# Designing a minibinder against an ABM domain-containing protein

The target is an ABM domain-containing protein, possibly a single domain of a larger chain. Its site combines helical surfaces with an exposed strand edge.

Target sequence: MPGAWPPRLFSAFMGAAALVLSGGNGMAAPVTEPIVRIAELDIVPAELDAYKALLREEIDASVRSEPGVLSLNAVSVKDNPAQIRILEVYADQAAYEAHLKTPHFLKYKNGTAGMVRSLKLIETDPILLRSKSAGR

Starting binder, 65 residues: QATREEQREFLEEFARYAEPRSPEMANYARAQLARLDAGLDISDDDFRQIQDIFAAFVRDDALNQ

Predicted structure:
């Protein structure tokens, strides 16, 4: 790879490699850790309806077509609707990286680039993730 | 923490990398450059995700060689 790449990019590669073998001398299947993040977004208020339409399209496409996207749940803060919170659950680091390359994710990022005033990504350690299927 | 100049240099390299590979990725990189050219800030967390996107494509390209 080109030698002009920033050091932060190389550390992402090293992190992925470190997760391959946790079960001894290669006799056990690799233990994968889900990636669980909270995205906090501040949206330009005049763009909120357009933003939500793009977000719905991206979430629907991701959950429908990517087996590694286990859950994407987005809400707005009731008293401040331009504040968006998304709980993101990916099966592992490879699933997250695959998601970032999809046309539907990049369409969302392109379409919303001027609508998002700020993005914060909060890494988390899950305590418990559970859901009940609606309408059964 | 990347300075604005470091962000611009990274995004210019990202755009050059993306241009022959993915129109979606190239459009994304150019949109981010346009934000910087307009005097808008790219937050540290937003820039980290931009770096993750680039890294994901570079990693995929290396594996396909």
């Amino acid at each position: 790879m080109p030698g002009a790449w920033p050091p932060r990019l190389f550390s992402a590669f090293m992190g992925a490699a470190a997760l391959v073998l946790s079960g001894g001398n290669g006799m056990a299947a690799p233990v994968t850790e889900p990636i669980v993040r909270i995205a906090e977004l501040d949206i330009v208020p005049a763009e909120l309806d357009a933003y939500k339409a793009l977000l719905r399209e991206e979430i629907d496409a991701s959950v429908r077509s990517e087996p590694g996207v286990l859950s994407l749940n987005a809400v707005s803060v009731k008293d401040n609707p331009a504040q968006i919170r998304i709980l993101e659950v990916y099966a592992d680091q490879a699933a997250y990286e695959a998601h970032l390359k999809t046309p539907h994710f990049l369409k969302y990022k392109n379409g919303t680039a001027g609508m998002v005033r700020s993005l914060k990504l909060i890494e988390t350690d899950p305590i418990l993730l559970r859901s009940k299927s609606a309408g059964r | 923490q990347a300075t604005r100049e470091e962000q611009r240099e990274f995004l210019e390299e990202f755009a050059r990398y993306a241009e022959p590979r993915s129109p979606e990725m190239a459009n994304y990189a150019r949109a981010q450059l346009a934000r910087l050219d307009a005097g808008l800030d790219i937050s540290d967390d937003d820039f980290r995700q931009i770096q993750d996107i680039f890294a994901a494509f570079v990693r995929d390209d290396a594996l396909n060689q």

Initially, the binder's third helix runs across target Y96 to K109 and reaches the strand at L119 to L121, while its second helix meets target L106 to A113. Every structure and effect here comes from prediction, with no binding measured. Each design is compared with the reference, the best design so far. All substitutions are in the binder.

## 1. E24P, R59W, A62T

These substitutions have a strongly negative predicted effect, and no reliable complex emerges. Binder E24 contacts target L106 and N110 in the reference, R59 pairs with target E97, and A62 has no steady partner. Lost charge pairing or a proline-distorted second helix could be responsible.

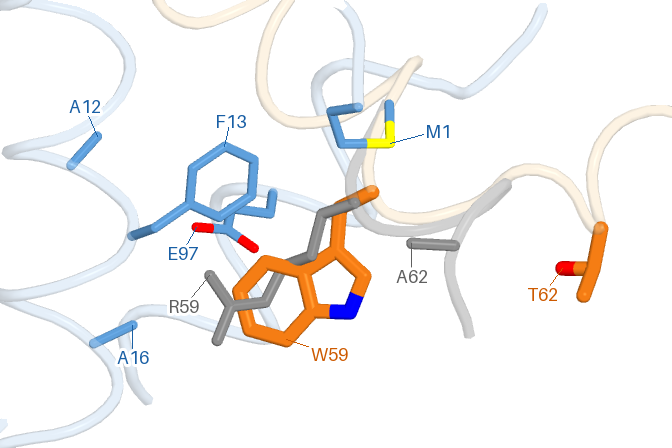
R59W and A62T overlaid on the reference pose near target F13, A16 and E97, with old side chains gray, new ones orange and target residues blue. Each close-up shows one of several predicted models, with close polar atoms joined by dashes; only those that persist from model to model count as bonds in the text.

## 2. D60N

D60N is predicted to bind far more weakly. Binder D60, on the third helix, forms a salt bridge with target K101. Asparagine has a similar shape but no charge, and the binder's placement becomes uncertain, suggesting that the charge matters.

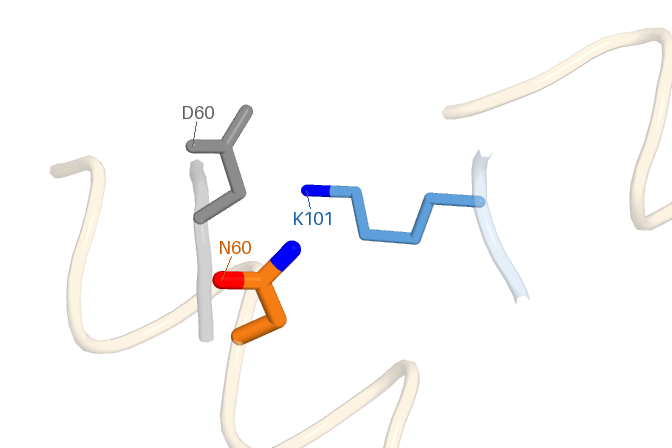
D60N beside target K101.

## 3. Q51K

Q51K leaves predicted affinity essentially unchanged. This third-helix position goes from no steady contact to grazing target F10. A salt bridge appears between binder R48 and target E123, without evident benefit.

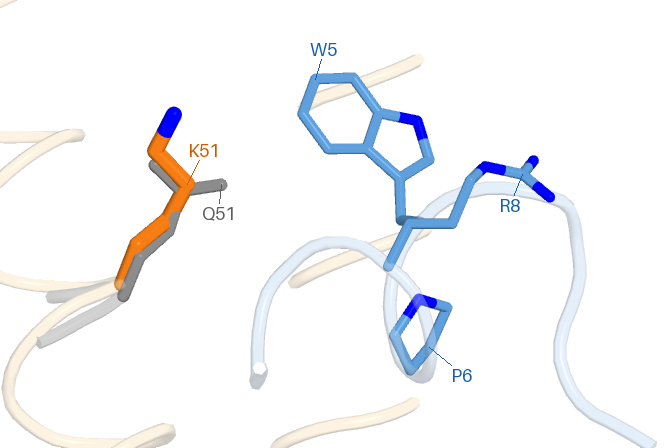
Q51K near target W5, P6 and R8.

## 4. F57L

F57L is expected to make little difference. Binder F57 rests against target K101 and L106, whereas the smaller leucine only brushes K101. The pose shifts and some backbone hydrogen bonds disappear, but binder M25 now meets both target residues, perhaps compensating.

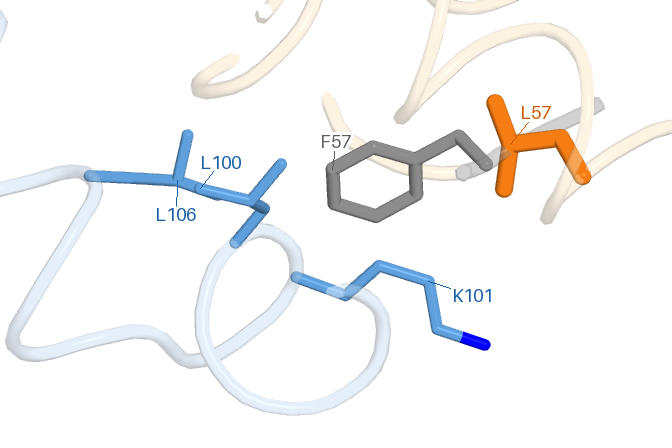
F57L with target L100, K101 and L106.

## 5. N27D, A55P

This pair is expected to hurt badly, leaving no dependable pose. In the reference, binder N27 skims target N110 and A55 has no steady contact. Proline lacks the amide hydrogen a helix needs, so disruption of the third helix is a plausible cause.

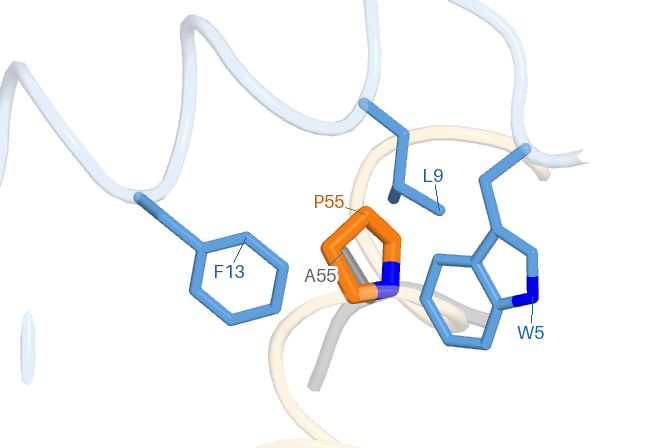
A55P overlaid on the reference pose near target W5, L9 and F13.

## 6. S43P, R48Q

Predicted affinity is lower with S43P and R48Q. Binder loop position 43 trades a faint contact with target L119 for packing on S118, and Q48 loses the arginine's hydrogen bond to the target L121 backbone. The shifted pose also loses hydrogen bonds to target Y96 and N110. Either substitution could be responsible.

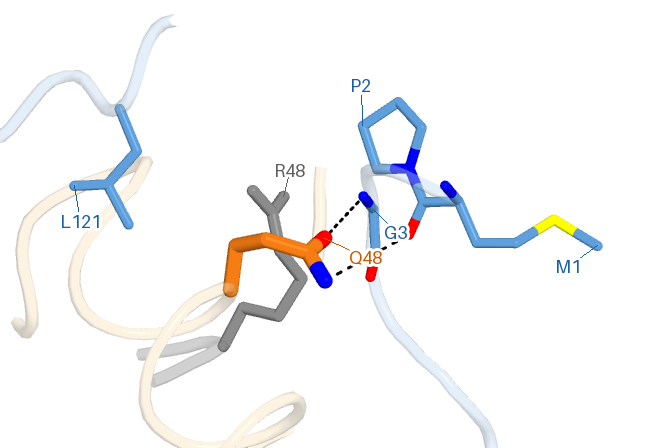
R48Q near target P2, G3 and L121.

## 7. E13P, D60G

The predicted effect is strongly negative, with no trustworthy placement. Binder E13 has no steady contact to lose, though proline may disturb the first helix. Glycine removes the acid that pairs with target K101, which, given design 2, could be explanation enough.

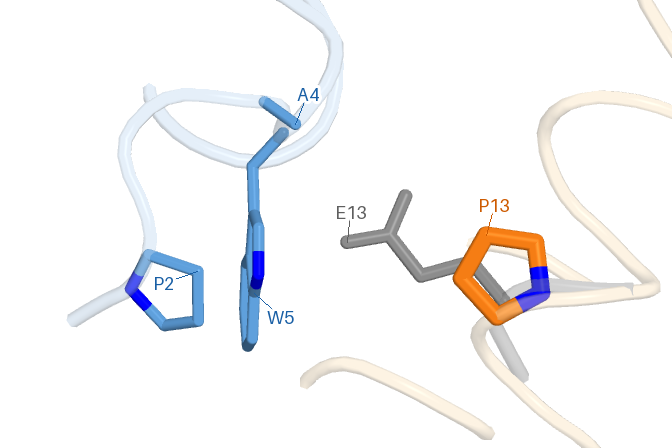
E13P overlaid on the reference pose near target P2, A4 and W5.

## 8. A31I, Q49L

This design is predicted to bind more tightly and becomes the reference. On the second helix, I31 packs against target N110, which alanine hardly reaches. On the third, Q49 hydrogen-bonds to target K109 and touches L121, whereas L49 settles against target F105. The pose moves, breaking the salt bridge from binder D46 to target K109. Better nonpolar packing may outweigh these polar losses, though neither substitution is tested alone.

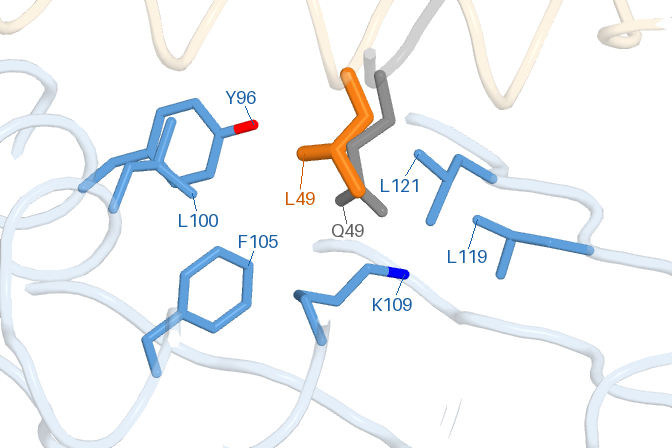
Q49L among target L100, F105, K109 and L121.

## 9. F10I, I53M

Predicted affinity holds about level, and the reference stays. Binder position 10, on the first helix, goes from no steady contact to brushing target P6. M53 covers target L100 and F105 as isoleucine does, consistent with a patch that accepts different nonpolar shapes.

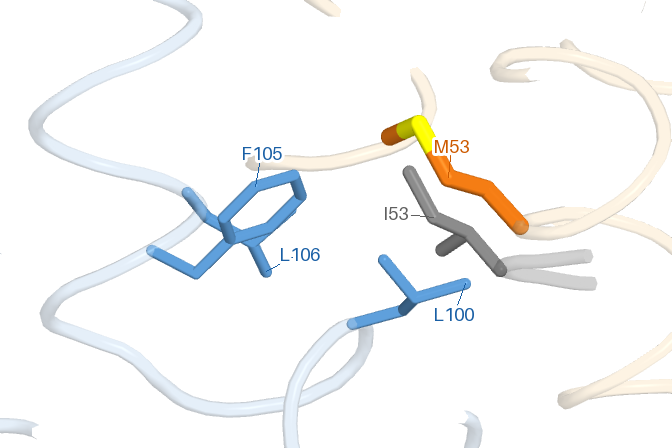
I53M against target L100, F105 and L106.

## 10. L63F

L63F is expected to reduce affinity sharply. Neither side chain, near the binder's C terminus, contacts the target steadily. The pose shifts and binder D52 gains a salt bridge with target R37, so the contacts do not explain the decline.

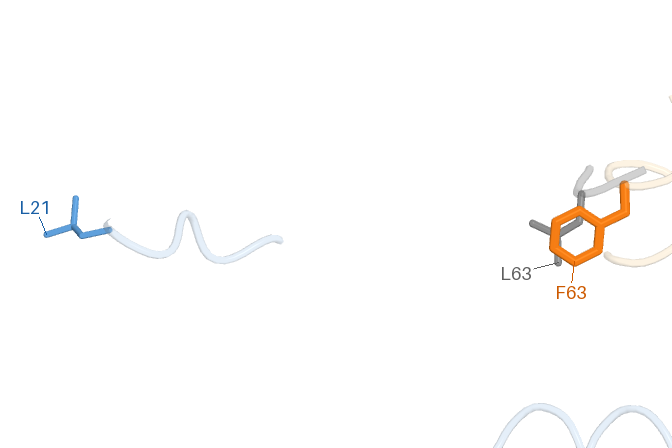
L63F near target L21.

## 11. I53V

The predicted effect of I53V is neutral, and it is not retained here. Valine is one carbon smaller but still meets target L100 and F105. In the shifted pose, binder M25 and Y28 gain packing on target K101 and L106, respectively.

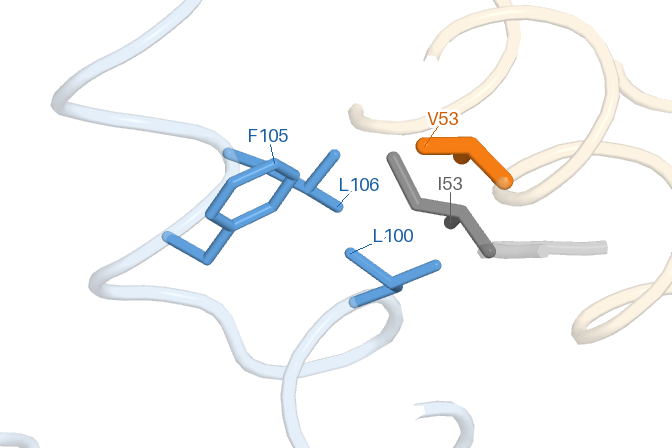
I53V beside target L100, F105 and L106.

## 12. E24Y, D46F, L63T

Predicted affinity is far lower, and the complex cannot be placed reliably. In the reference, binder E24 contacts target P103, L106 and N110, D46 lies against target L119, and L63 has no steady partner. Replacing two interface acids with bulky rings may spoil the fit, but position 63 is also sensitive.

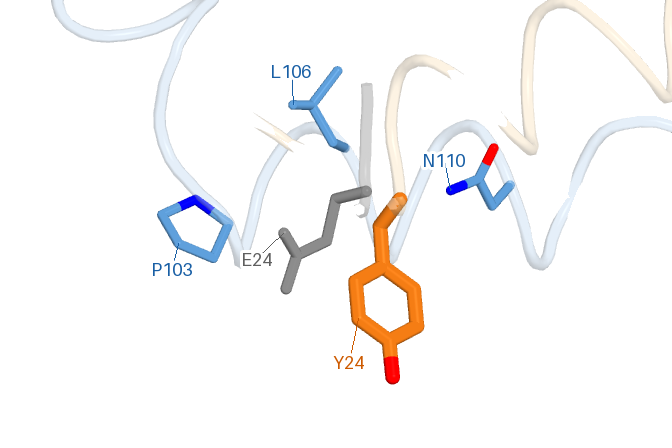
E24Y overlaid on the reference pose by target P103, L106 and N110.

## 13. F54L

F54L is expected to enhance affinity and is carried forward. On the third helix, phenylalanine contacts target W5 and F13, while leucine nestles among target F10, F13 and M14. As the pose shifts, the first helix engages: binder F10 and Y17 pack on target F10, and binder E13 pairs with target R8. The smaller side chain apparently lets the target's nonpolar N-terminal helix sit more snugly.

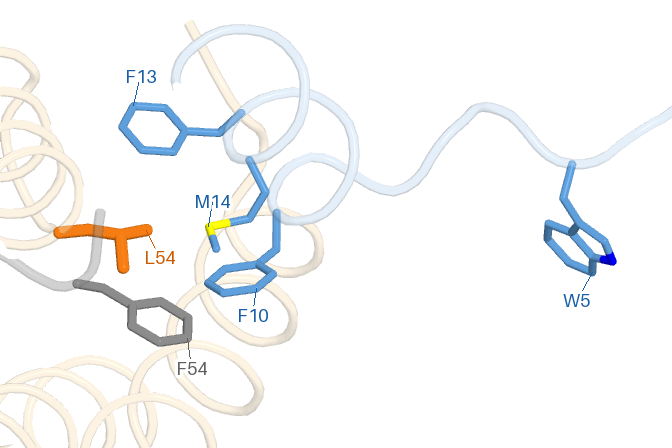
F54L with target W5, F10, F13 and M14.

## 14. D46E, I53V

Together these are predicted to bind more weakly. The longer E46 packs on target L119, which aspartate only grazes, but V53 keeps just target L100, losing F105 and L106. New hydrogen bonds reach the target backbone at V116 and L119, while the bridge to target R8 and two contacts with N110 disappear. Since I53V alone is neutral on an earlier reference, D46E or the combination may be the cause.

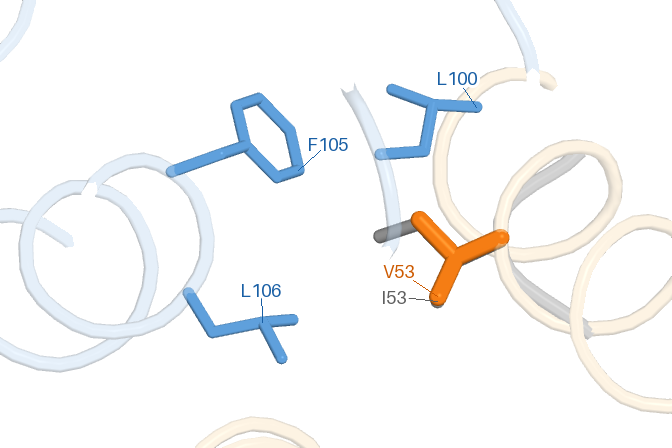
I53V near target L100, F105 and L106.

## 15. A2V

A2V is expected to hurt. At the binder's N terminus, valine packs on target L9, which alanine scarcely touches. Losses elsewhere may outweigh this: binder N27 leaves target N110, I53 leaves target L106, and D52 loses its bridge to target R37.

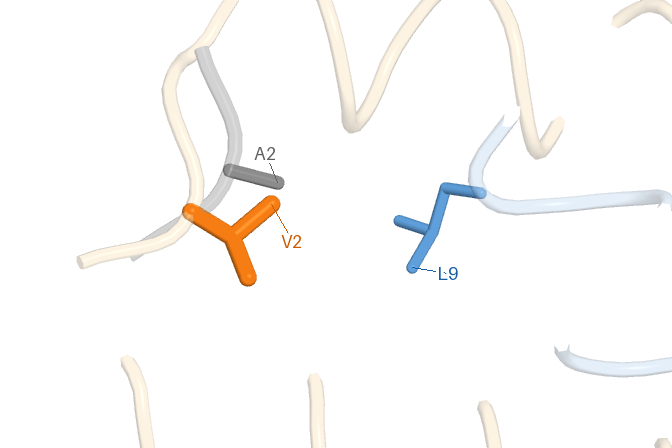
A2V beside target L9.

## 16. F14M, N27D, I53V

The predicted effect is positive, and all three substitutions enter the reference. Binder M14 only brushes target F10 and D27 only brushes target N110, where their predecessors pack. V53 keeps target L100 and L106 but loses F105, and binder Y17 leaves target F10. These thinner contacts do not explain the gain. N27D's presence here does point toward A55P as the problem in design 5.

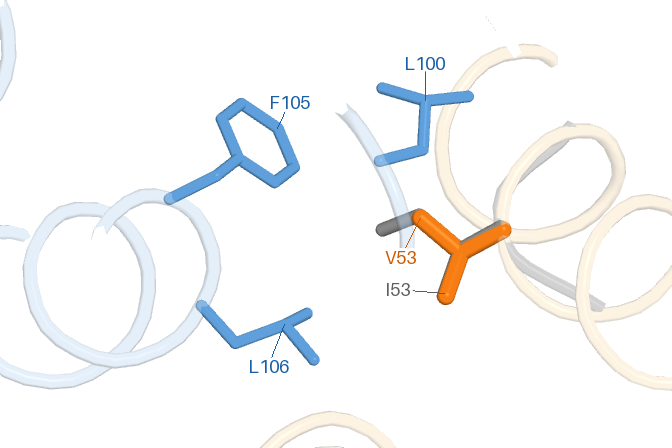
I53V alongside target L100, F105 and L106.

## 17. D27H, D46L, F47M

This combination is predicted to bind much more weakly. Binder H27 packs more closely on target N110, but L46 nearly loses target L119, and M47 gives up the phenylalanine's contact with target L9. Binder L49 also leaves target K109. Lost packing or the removal of two acids facing a lysine-rich site may contribute.

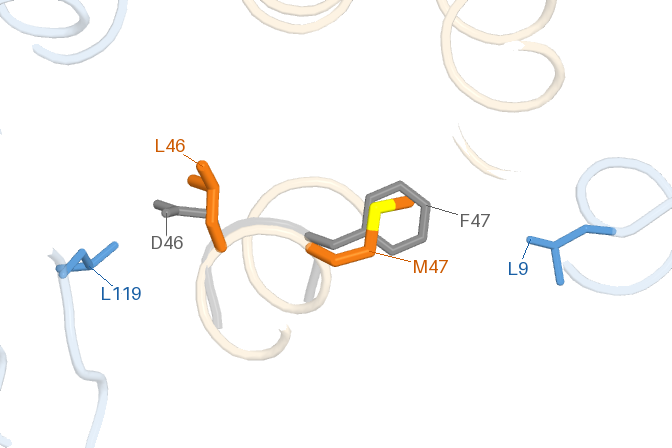
D46L and F47M with target L9 and L119.

## 18. M14Y

With M14Y, predicted affinity is lower. Both side chains only graze target F10, and binder R48 gains a hydrogen bond to the target L121 backbone. The contacts offer no clear reason for the decline.

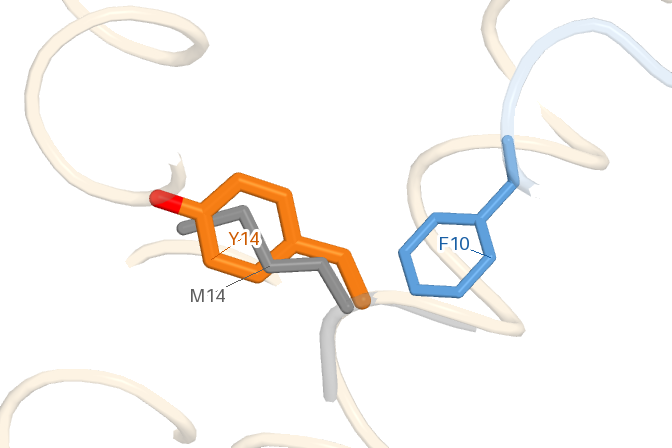
M14Y near target F10.

## What the target wants

Design 16 is the best overall, carrying F14M, N27D, A31I, Q49L, I53V and F54L. Its modelled interface is confident, and its predicted affinity is far higher than at the start.

Final sequence: QATREEQREFLEEMARYAEPRSPEMADYARIQLARLDAGLDISDDDFRLIQDVLAAFVRDDALNQ

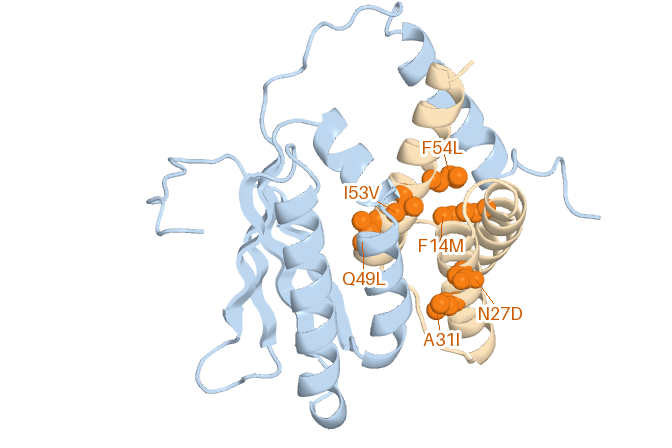
The final complex, with the target pale blue, the binder pale orange and side chains that differ from the start as orange spheres.

The predictions favor a third helix that covers two nonpolar patches. Binder L49 and a medium-sized nonpolar residue at 53 cover target L100, F105, L106 and L121, with phenylalanine or leucine at 57 alongside. Leucine at binder 54 suits target F10, F13 and M14, flanked by binder F10, F47 and V58.

Around this core, they favor an acid at binder 60 facing target K101. The final model also pairs binder R59 with target E97, E13 with target R8, and D52 with target Y96, and places binder E24, Y28 and I31 around target N110. The individual value of these contacts is untested.

The predictions disfavor neutralizing D60, valine at binder 2, tyrosine at 14 and phenylalanine at 63. Every design that puts proline in a helix or replaces D46 also fares worse, though always alongside other substitutions. An added contact alone is a poor guide to predicted affinity.